Side-chain changes in a nanobody designed against a halobacterial output domain protein

The target is the halobacterial output domain-containing protein from Natrialbaceae: MEPEPRLNATAGSSSPTSVHHDFSGSQTASLAVIETVAAVSRMDPIELPPLYDVINPDALNTLFEPHERRTDSELRIEFSYNGFDIVVREGPEVVVRLED

The starting nanobody, numbered sequentially along its chain, is: EVQLVESGGGVVQPGGSLRLSCVASRITLSDRAVAWYRQTPGNQRDWLATISIPGNTFYADSVKGRFTVSRDNAKNTVYLQMNSLRPEDTALYYCRDNRDGYWGQGTLVTVSS

Co-folded model of the target and the binder:
């Protein structure tokens, strides 16, 4: 594979192991996933395959709705999307893994 | 001419904090993604963080939880708040306009006990 970074990094810069996006406030989990993968892929979000092909976006959004959460229960969802391994977890945050 | 100017670098002890600024002229930073990088001598530039047009922020694993990127559109300025600084954060820090590829000249951060 050609050594092109998969992130908004400039050619000739090193790539990170993973990219992290905190989505506090008004951004939904599904939008956070789409925006992070678009940024990593250098694609417009419209160009990505539909998220619902791999995970139910409404269910994902419901799981991560902003509300009082004080238990130690670990909320973590993993799936593949557009060729990347995606983790959505408490924080709340999206993590896109760039390293195999 | 288009200019990006970084400032706020300096010498700080481990565990300290600095806030870097990236001020633009002749371009508007609110209509493009802006990224922070750093570089040590003899190495490639390392990407650290990006703030997108709608204000989403993205971080490399090496700085997540310690660095925060933000933007003040009224001042045409992007900031990098750096907390819990470590000696390995010593580098020349650059901002970059991800739309047209402009770079600043860098501001030096030295973390030394």
């Amino acid at each position: 594979m050609e050594p092109e970074p998969r992130l908004n990094a400039t050619a000739g810069s090193s790539s990170p192991t993973s990219v992290h996006h905190d989505f506090s406030g008004s951004q939904t989990a599904s939008l956070a996933v789409i925006e992070t993968v678009a940024a990593v892929s250098r694609m417009d979000p419209i160009e990505l395959p539909p998220l619902y092909d791999v995970i139910n976006p409404d269910a994902l959004n419901t799981l991560f709705e902003p509300h009082e959460r004080r238990t130690d229960s670990e909320l973590r969802i993993e799936f593949s999307y557009n060729g990347f391994d995606i983790v959505v977890r408490e924080g709340p945050e999206v993590v896109v893994r760039l390293e195999d | 001419e288009v200019q990006l100017v970084e400032s706020g670098g300096g010498v700080v002890q481990p565990g300290g904090s600095l806030r870097l600024s990236c001020v633009a002229s002749r371009i508007t930073l609110s209509d493009r993604a802006v990224a922070w990088y750093r570089q040590t001598p003899g190495n490639q530039r390392d990407w650290l963080a990006t703030i997108s047009i709608p204000g989403n922020t993205f971080y490399a694993d090496s700085v997540k939880g310690r660095f925060t990127v933000s933007r003040d559109n009224a001042k045409n300025t992007v900031y990098l708040q750096m907390n819990s600084l470590r000696p390995e954060d010593t580098a020349l820090y650059y901002c970059r306009d991800n739309r047209d590829g402009y770079w600043g000249q860098g501001t030096l951060v030295t973390v030394s006990s």

All structures and binding effects described here are computed and would have to be confirmed by experiment.

The variant T50A+N56M+T57P, in the binder's CDR2, is far less likely to bind than the starting sequence, by the model. Originally, Thr50 has no stable contact, Asn56 rests against target His21 and hydrogen-bonds to Gln27, and the backbone of Thr57 hydrogen-bonds to His21. The variant cannot be placed reliably. Methionine lacks the polar amide and proline may distort the backbone, but their effects cannot be separated.

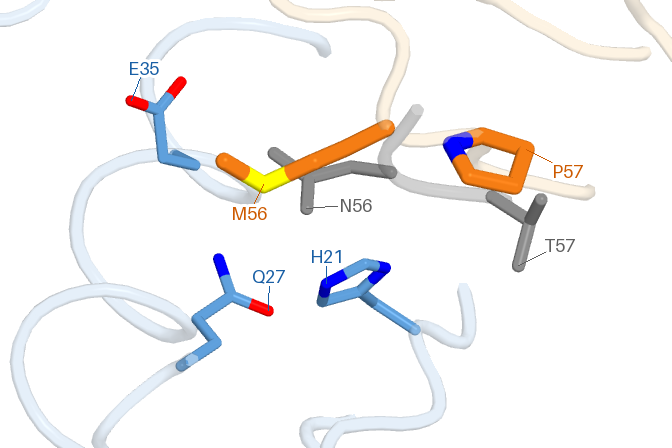
N56M and T57P near target His21, Gln27 and Glu35, with old side chains in gray, new ones in orange and target residues in blue. Dashes in these pictures mark polar contacts in a single prediction; a bond that most other predictions lack is treated as absent in the text.

With T50V alone, the modelled interaction gets much weaker and no dependable complex emerges. The contacts do not explain this, since binder Thr50 has no steady partner on the target. Valine exchanges a hydroxyl for a methyl group, so the hydroxyl may support the local structure.

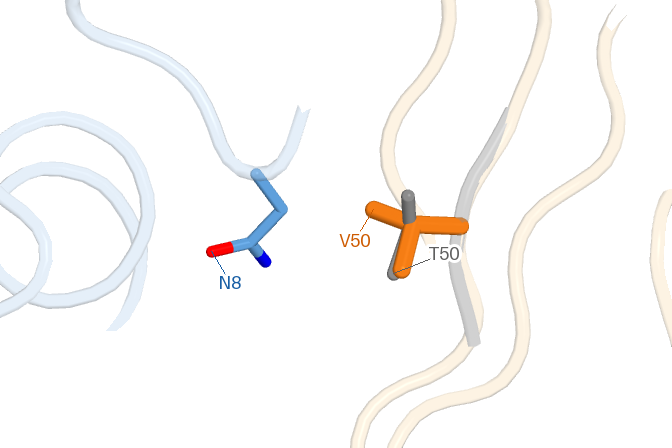
T50V overlaid on the parent pose, near target Asn8.

T57I is predicted to be highly advantageous and becomes the parent sequence. Ile57 keeps the backbone hydrogen bond to target His21, while binder Asp61 gains a hydrogen bond to the backbone of Ser18. The new side chain adds no contact of its own, so it may act indirectly, by settling CDR2 against the target strand.

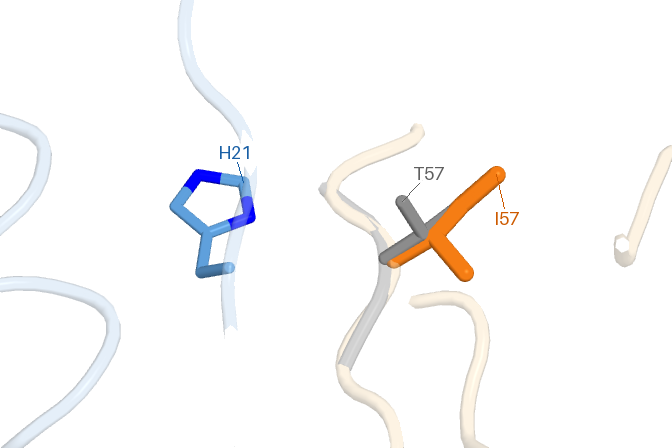
T57I beside target His21.

N56D+F58N+R96H is predicted to be severely damaging, and its position on the target is unresolved. In the parent sequence, binder Phe58 lies against target Leu7, Val19, His21, Glu35, Thr36 and Ala39, a largely nonpolar patch that asparagine would cover poorly. Asn56 hydrogen-bonds to Gln27 and Glu35, and aspartate could repel the latter. Arg96 in CDR3 only grazes Ala9 and Thr10, making the CDR2 mutations the likelier causes.

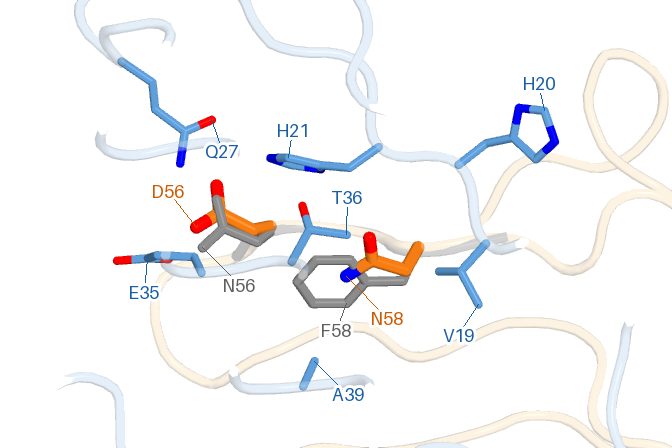
F58N and N56D overlaid on the parent pose, with target Val19, His21, Gln27, Glu35, Thr36 and Ala39.

The CDR3 mutation N98M makes the modelled interaction much weaker. Binder Asn98 hydrogen-bonds to the backbone of target Arg6, whereas the methionine variant has no trustworthy placement. A longer, nonpolar side chain may fit poorly beside this loop.

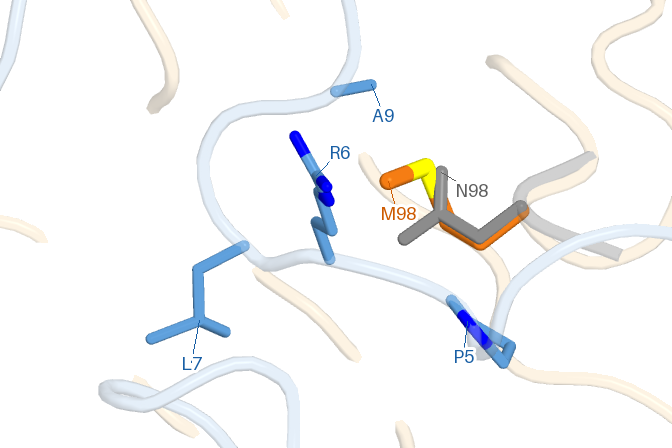
N98M overlaid on the parent pose, beside target Pro5, Arg6, Leu7 and Ala9.

By the model, A33K+F58H+Y59L is much less likely to bind. In the parent sequence, Ala33 of CDR1 touches target Pro5, and Tyr59 pairs its backbone with His20. No clear binding mode survives. Leucine could in principle keep that pairing, so suspicion falls on the bulky lysine and on histidine, which is smaller and more polar than Phe58.

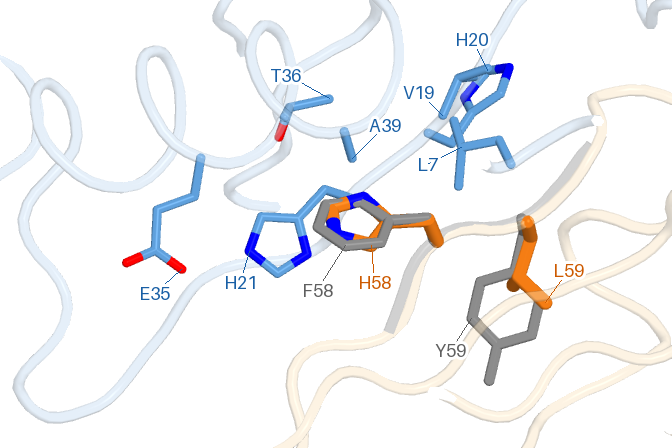
F58H and Y59L overlaid on the parent pose, with target Leu7, Val19, His20, His21 and Ala39.

A33S is predicted to be tolerated, with no clear gain, and is not carried forward. Binder Ser33 gives up the contact with target Pro5 and merely brushes Arg6, suggesting that alanine contributes little here.

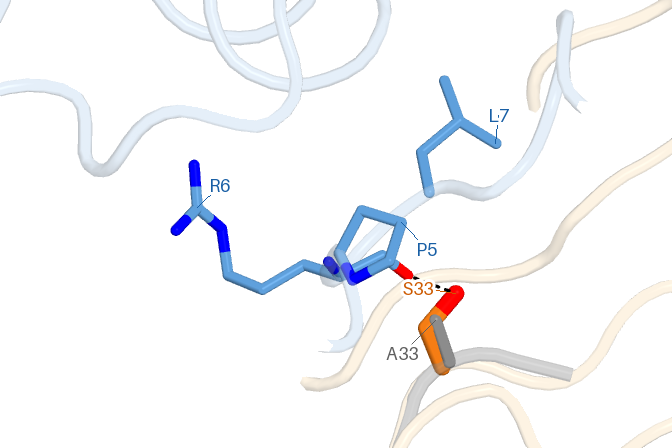
A33S near target Pro5, Arg6 and Leu7.

For A33S+I57T+F58Y, the prediction is one of severe damage, with no reliable complex. Ser33 is harmless alone, but Thr57 reverses the earlier large gain. Tyr58 may add to the loss by pushing a hydroxyl into the patch around target Leu7, Val19 and Ala39, although this variant cannot establish that.

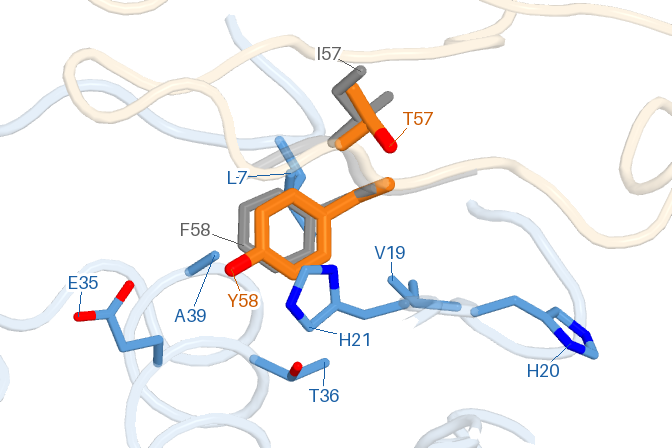
F58Y and I57T overlaid on the parent pose, with target Leu7, Val19, His21, Thr36 and Ala39.

The modelled interaction also gets much weaker with L29F+I57T+F58N, which finds no convincing position on the target. Binder Leu29 in CDR1 has no lasting target contact to lose. The return to Thr57 and the removal of the Phe58 ring from target Val19, His21 and their neighbours are more plausible explanations.

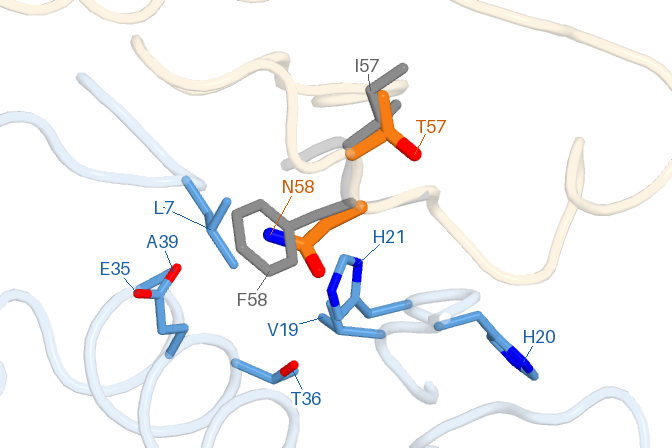
F58N and I57T overlaid on the parent pose, with target Leu7, Val19, His21, Thr36 and Ala39.

With I57L+R96S+N98D, the modelled interaction gets stronger, and this variant becomes the parent sequence. Binder Leu57 preserves the backbone bond to target His21, and Ser96 drops the faint contacts with Ala9 and Thr10. Asp98 rests on Pro5 instead of bonding to the Arg6 backbone, while Asn56 loses its bond to Gln27. These contacts do not readily explain the gain. A less positive CDR3 might suit this acidic target or the nearby Arg6, but no single mutation can be credited.

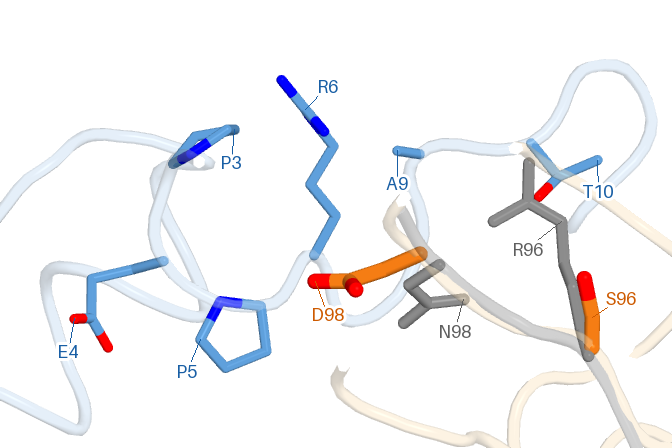
N98D and R96S near target Glu4, Pro5, Arg6, Ala9 and Thr10.

Against this new parent sequence, T50D+Y59S+R99Y is predicted to be very damaging, and its placement is uncertain. Binder Thr50 now lies against target Leu7, a poor neighbour for a charged aspartate. Serine could retain the backbone pairing of Tyr59 with His20 but may support the strand less well. Arg99 has no persistent target contact.

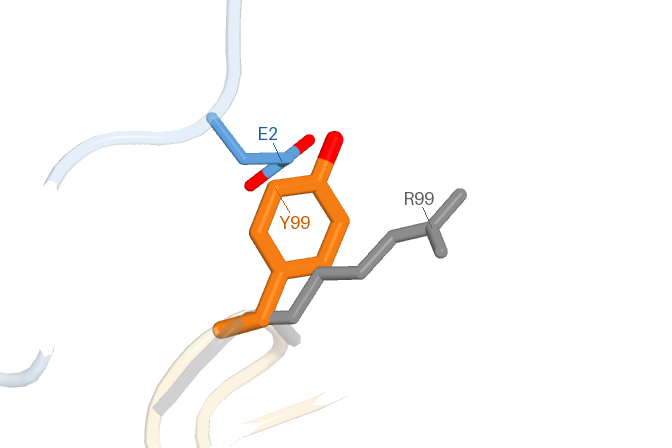
R99Y overlaid on the parent pose, near target Glu2.

S52R+N56P+L57M is less likely to bind, by the model. Binder Arg52 reaches target Ala39, where serine had no steady contact, and Met57 keeps the backbone bond to His21. Pro56, however, loses the hydrogen bond to Glu35 and only skims His21. Those losses may outweigh the added contact.

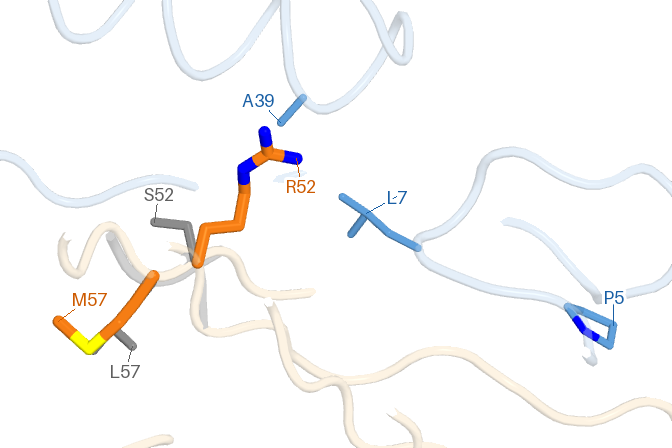
L57M and S52R, with target Pro5, Leu7 and Ala39.

L57F+Y59R+D98Y makes the modelled interaction much weaker. Binder Phe57 and Arg59 keep their backbone bonds, and Arg59 adds packing on target His20 and salt bridges to Asp22 and Glu93. Tyr98 touches Pro5 and Arg6 and bonds to the Arg6 backbone. Elsewhere, however, binder Lys64 loses its salt bridge to Asp22 and approaches the like-charged target Arg89, Ala60 leaves Pro16, and Asp61 loses one bond to Ser18. Arg59 may compete with Lys64 for the same acidic residues, so that new contacts come at the expense of established ones.

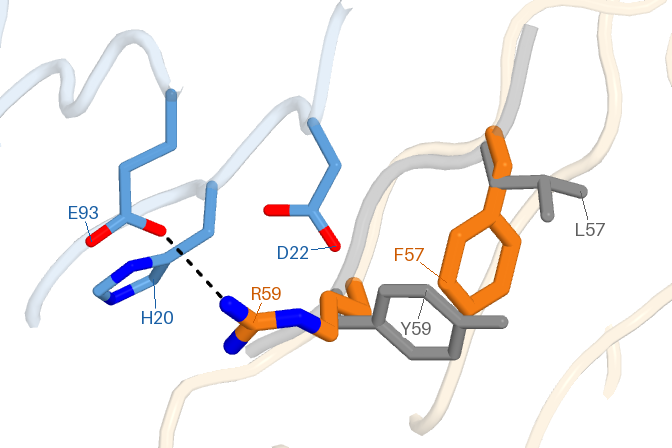
Y59R and L57F, with target His20, Asp22 and Glu93.

The model makes A33V+N56L+F58K far less likely to bind and gives it no well-defined pose. Binder Ala33 has no stable target contact in this parent sequence. Leu56 cannot reproduce the side-chain hydrogen bond to target Glu35, and Lys58 puts a flexible, charged chain where a ring covered Leu7 and Val19. Either could be costly.

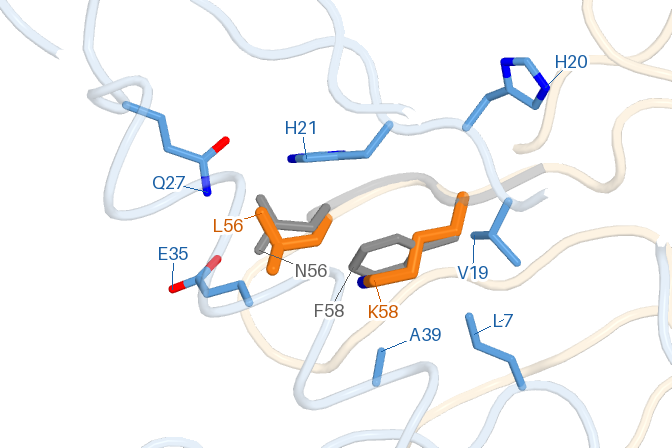
F58K and N56L overlaid on the parent pose, with target Leu7, Val19, His21, Glu35 and Ala39.

A33L+N56R+L57S is predicted to be damaging. Binder Leu33 makes no steady contact, while Arg56 lies against target His21 and Gln27 and replaces the hydrogen bond to Glu35 with a salt bridge. Phe58 loses its own contact with Glu35. Ser57 keeps the backbone bond, but its small polar side chain may share the disadvantage of threonine.

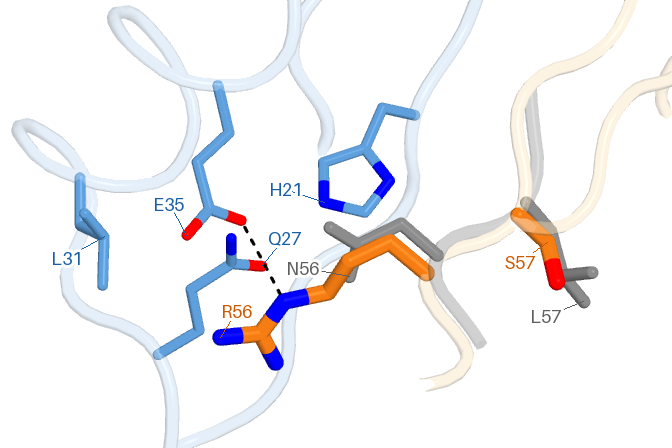
N56R and L57S near target His21, Gln27, Leu31 and Glu35.

With F58L+D98L+R99Y, the modelled interaction gets far weaker, and no reliable arrangement is found. Leucine keeps binder position 58 nonpolar but lacks the broad ring that spans target Leu7, Val19, His21 and the helix bearing Ala39. Leu98 replaces the aspartate beside Pro5 and may share the drawback of methionine there. The contribution of Tyr99 is unknown.

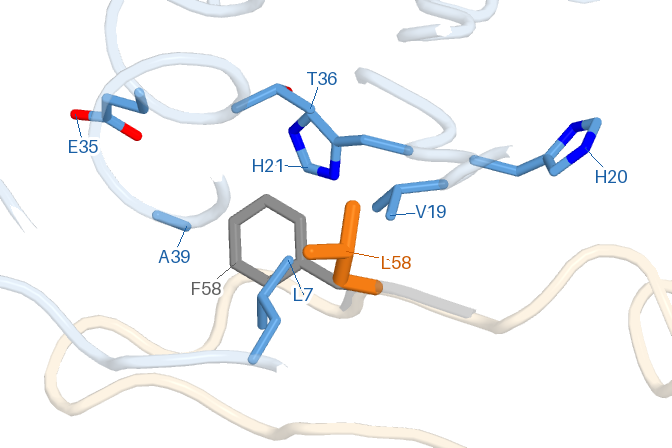
F58L overlaid on the parent pose, with target Leu7, Val19, His21, Glu35, Thr36 and Ala39.

The best design overall carries T57L+R96S+N98D relative to the start. It is far more likely to bind, by the model, and its interface is predicted with confidence.

Its sequence is: EVQLVESGGGVVQPGGSLRLSCVASRITLSDRAVAWYRQTPGNQRDWLATISIPGNLFYADSVKGRFTVSRDNAKNTVYLQMNSLRPEDTALYYCSDDRDGYWGQGTLVTVSS

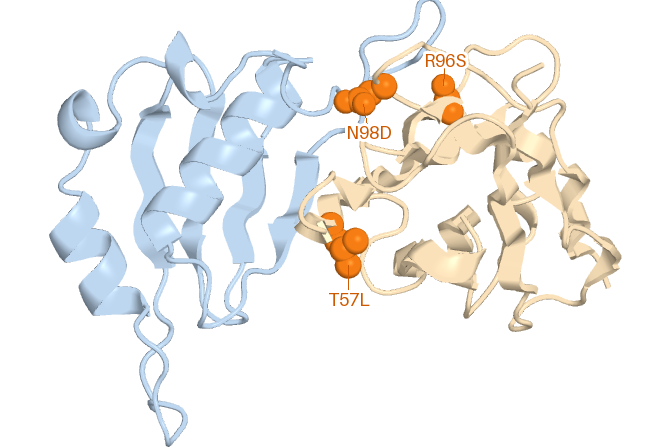
The final complex, with the target in pale blue, the binder in pale orange and side chains that differ from the start as orange spheres.

The predictions favor a binder that meets this target mainly through CDR2 and the framework. The backbones of binder residues 57, 59 and 61 bond along the target strand from Ser18 to His21, while Phe58 and Trp47 cover the nonpolar surface around Leu7 and Val19. Gln44, Arg45 and Asp46 hold the loop from Gly12 to Ser14, and Lys64 pairs with Asp22 and Glu93. These framework residues were never mutated, so their importance is inferred from contacts alone.

The preferred side chains are threonine at binder position 50, a neutral amide at 56 near target Glu35, isoleucine or leucine at 57, phenylalanine at 58 and tyrosine at 59. Every variant lacking Phe58 fares much worse in the model, although each carries other mutations too. Position 98 appears to suit a short polar residue, asparagine or aspartate, and position 33 accepts alanine or serine. The predictions argue against valine at 50 and methionine at 98 and, less directly, against proline at 56 or 57 and added salt bridges that disturb existing contacts.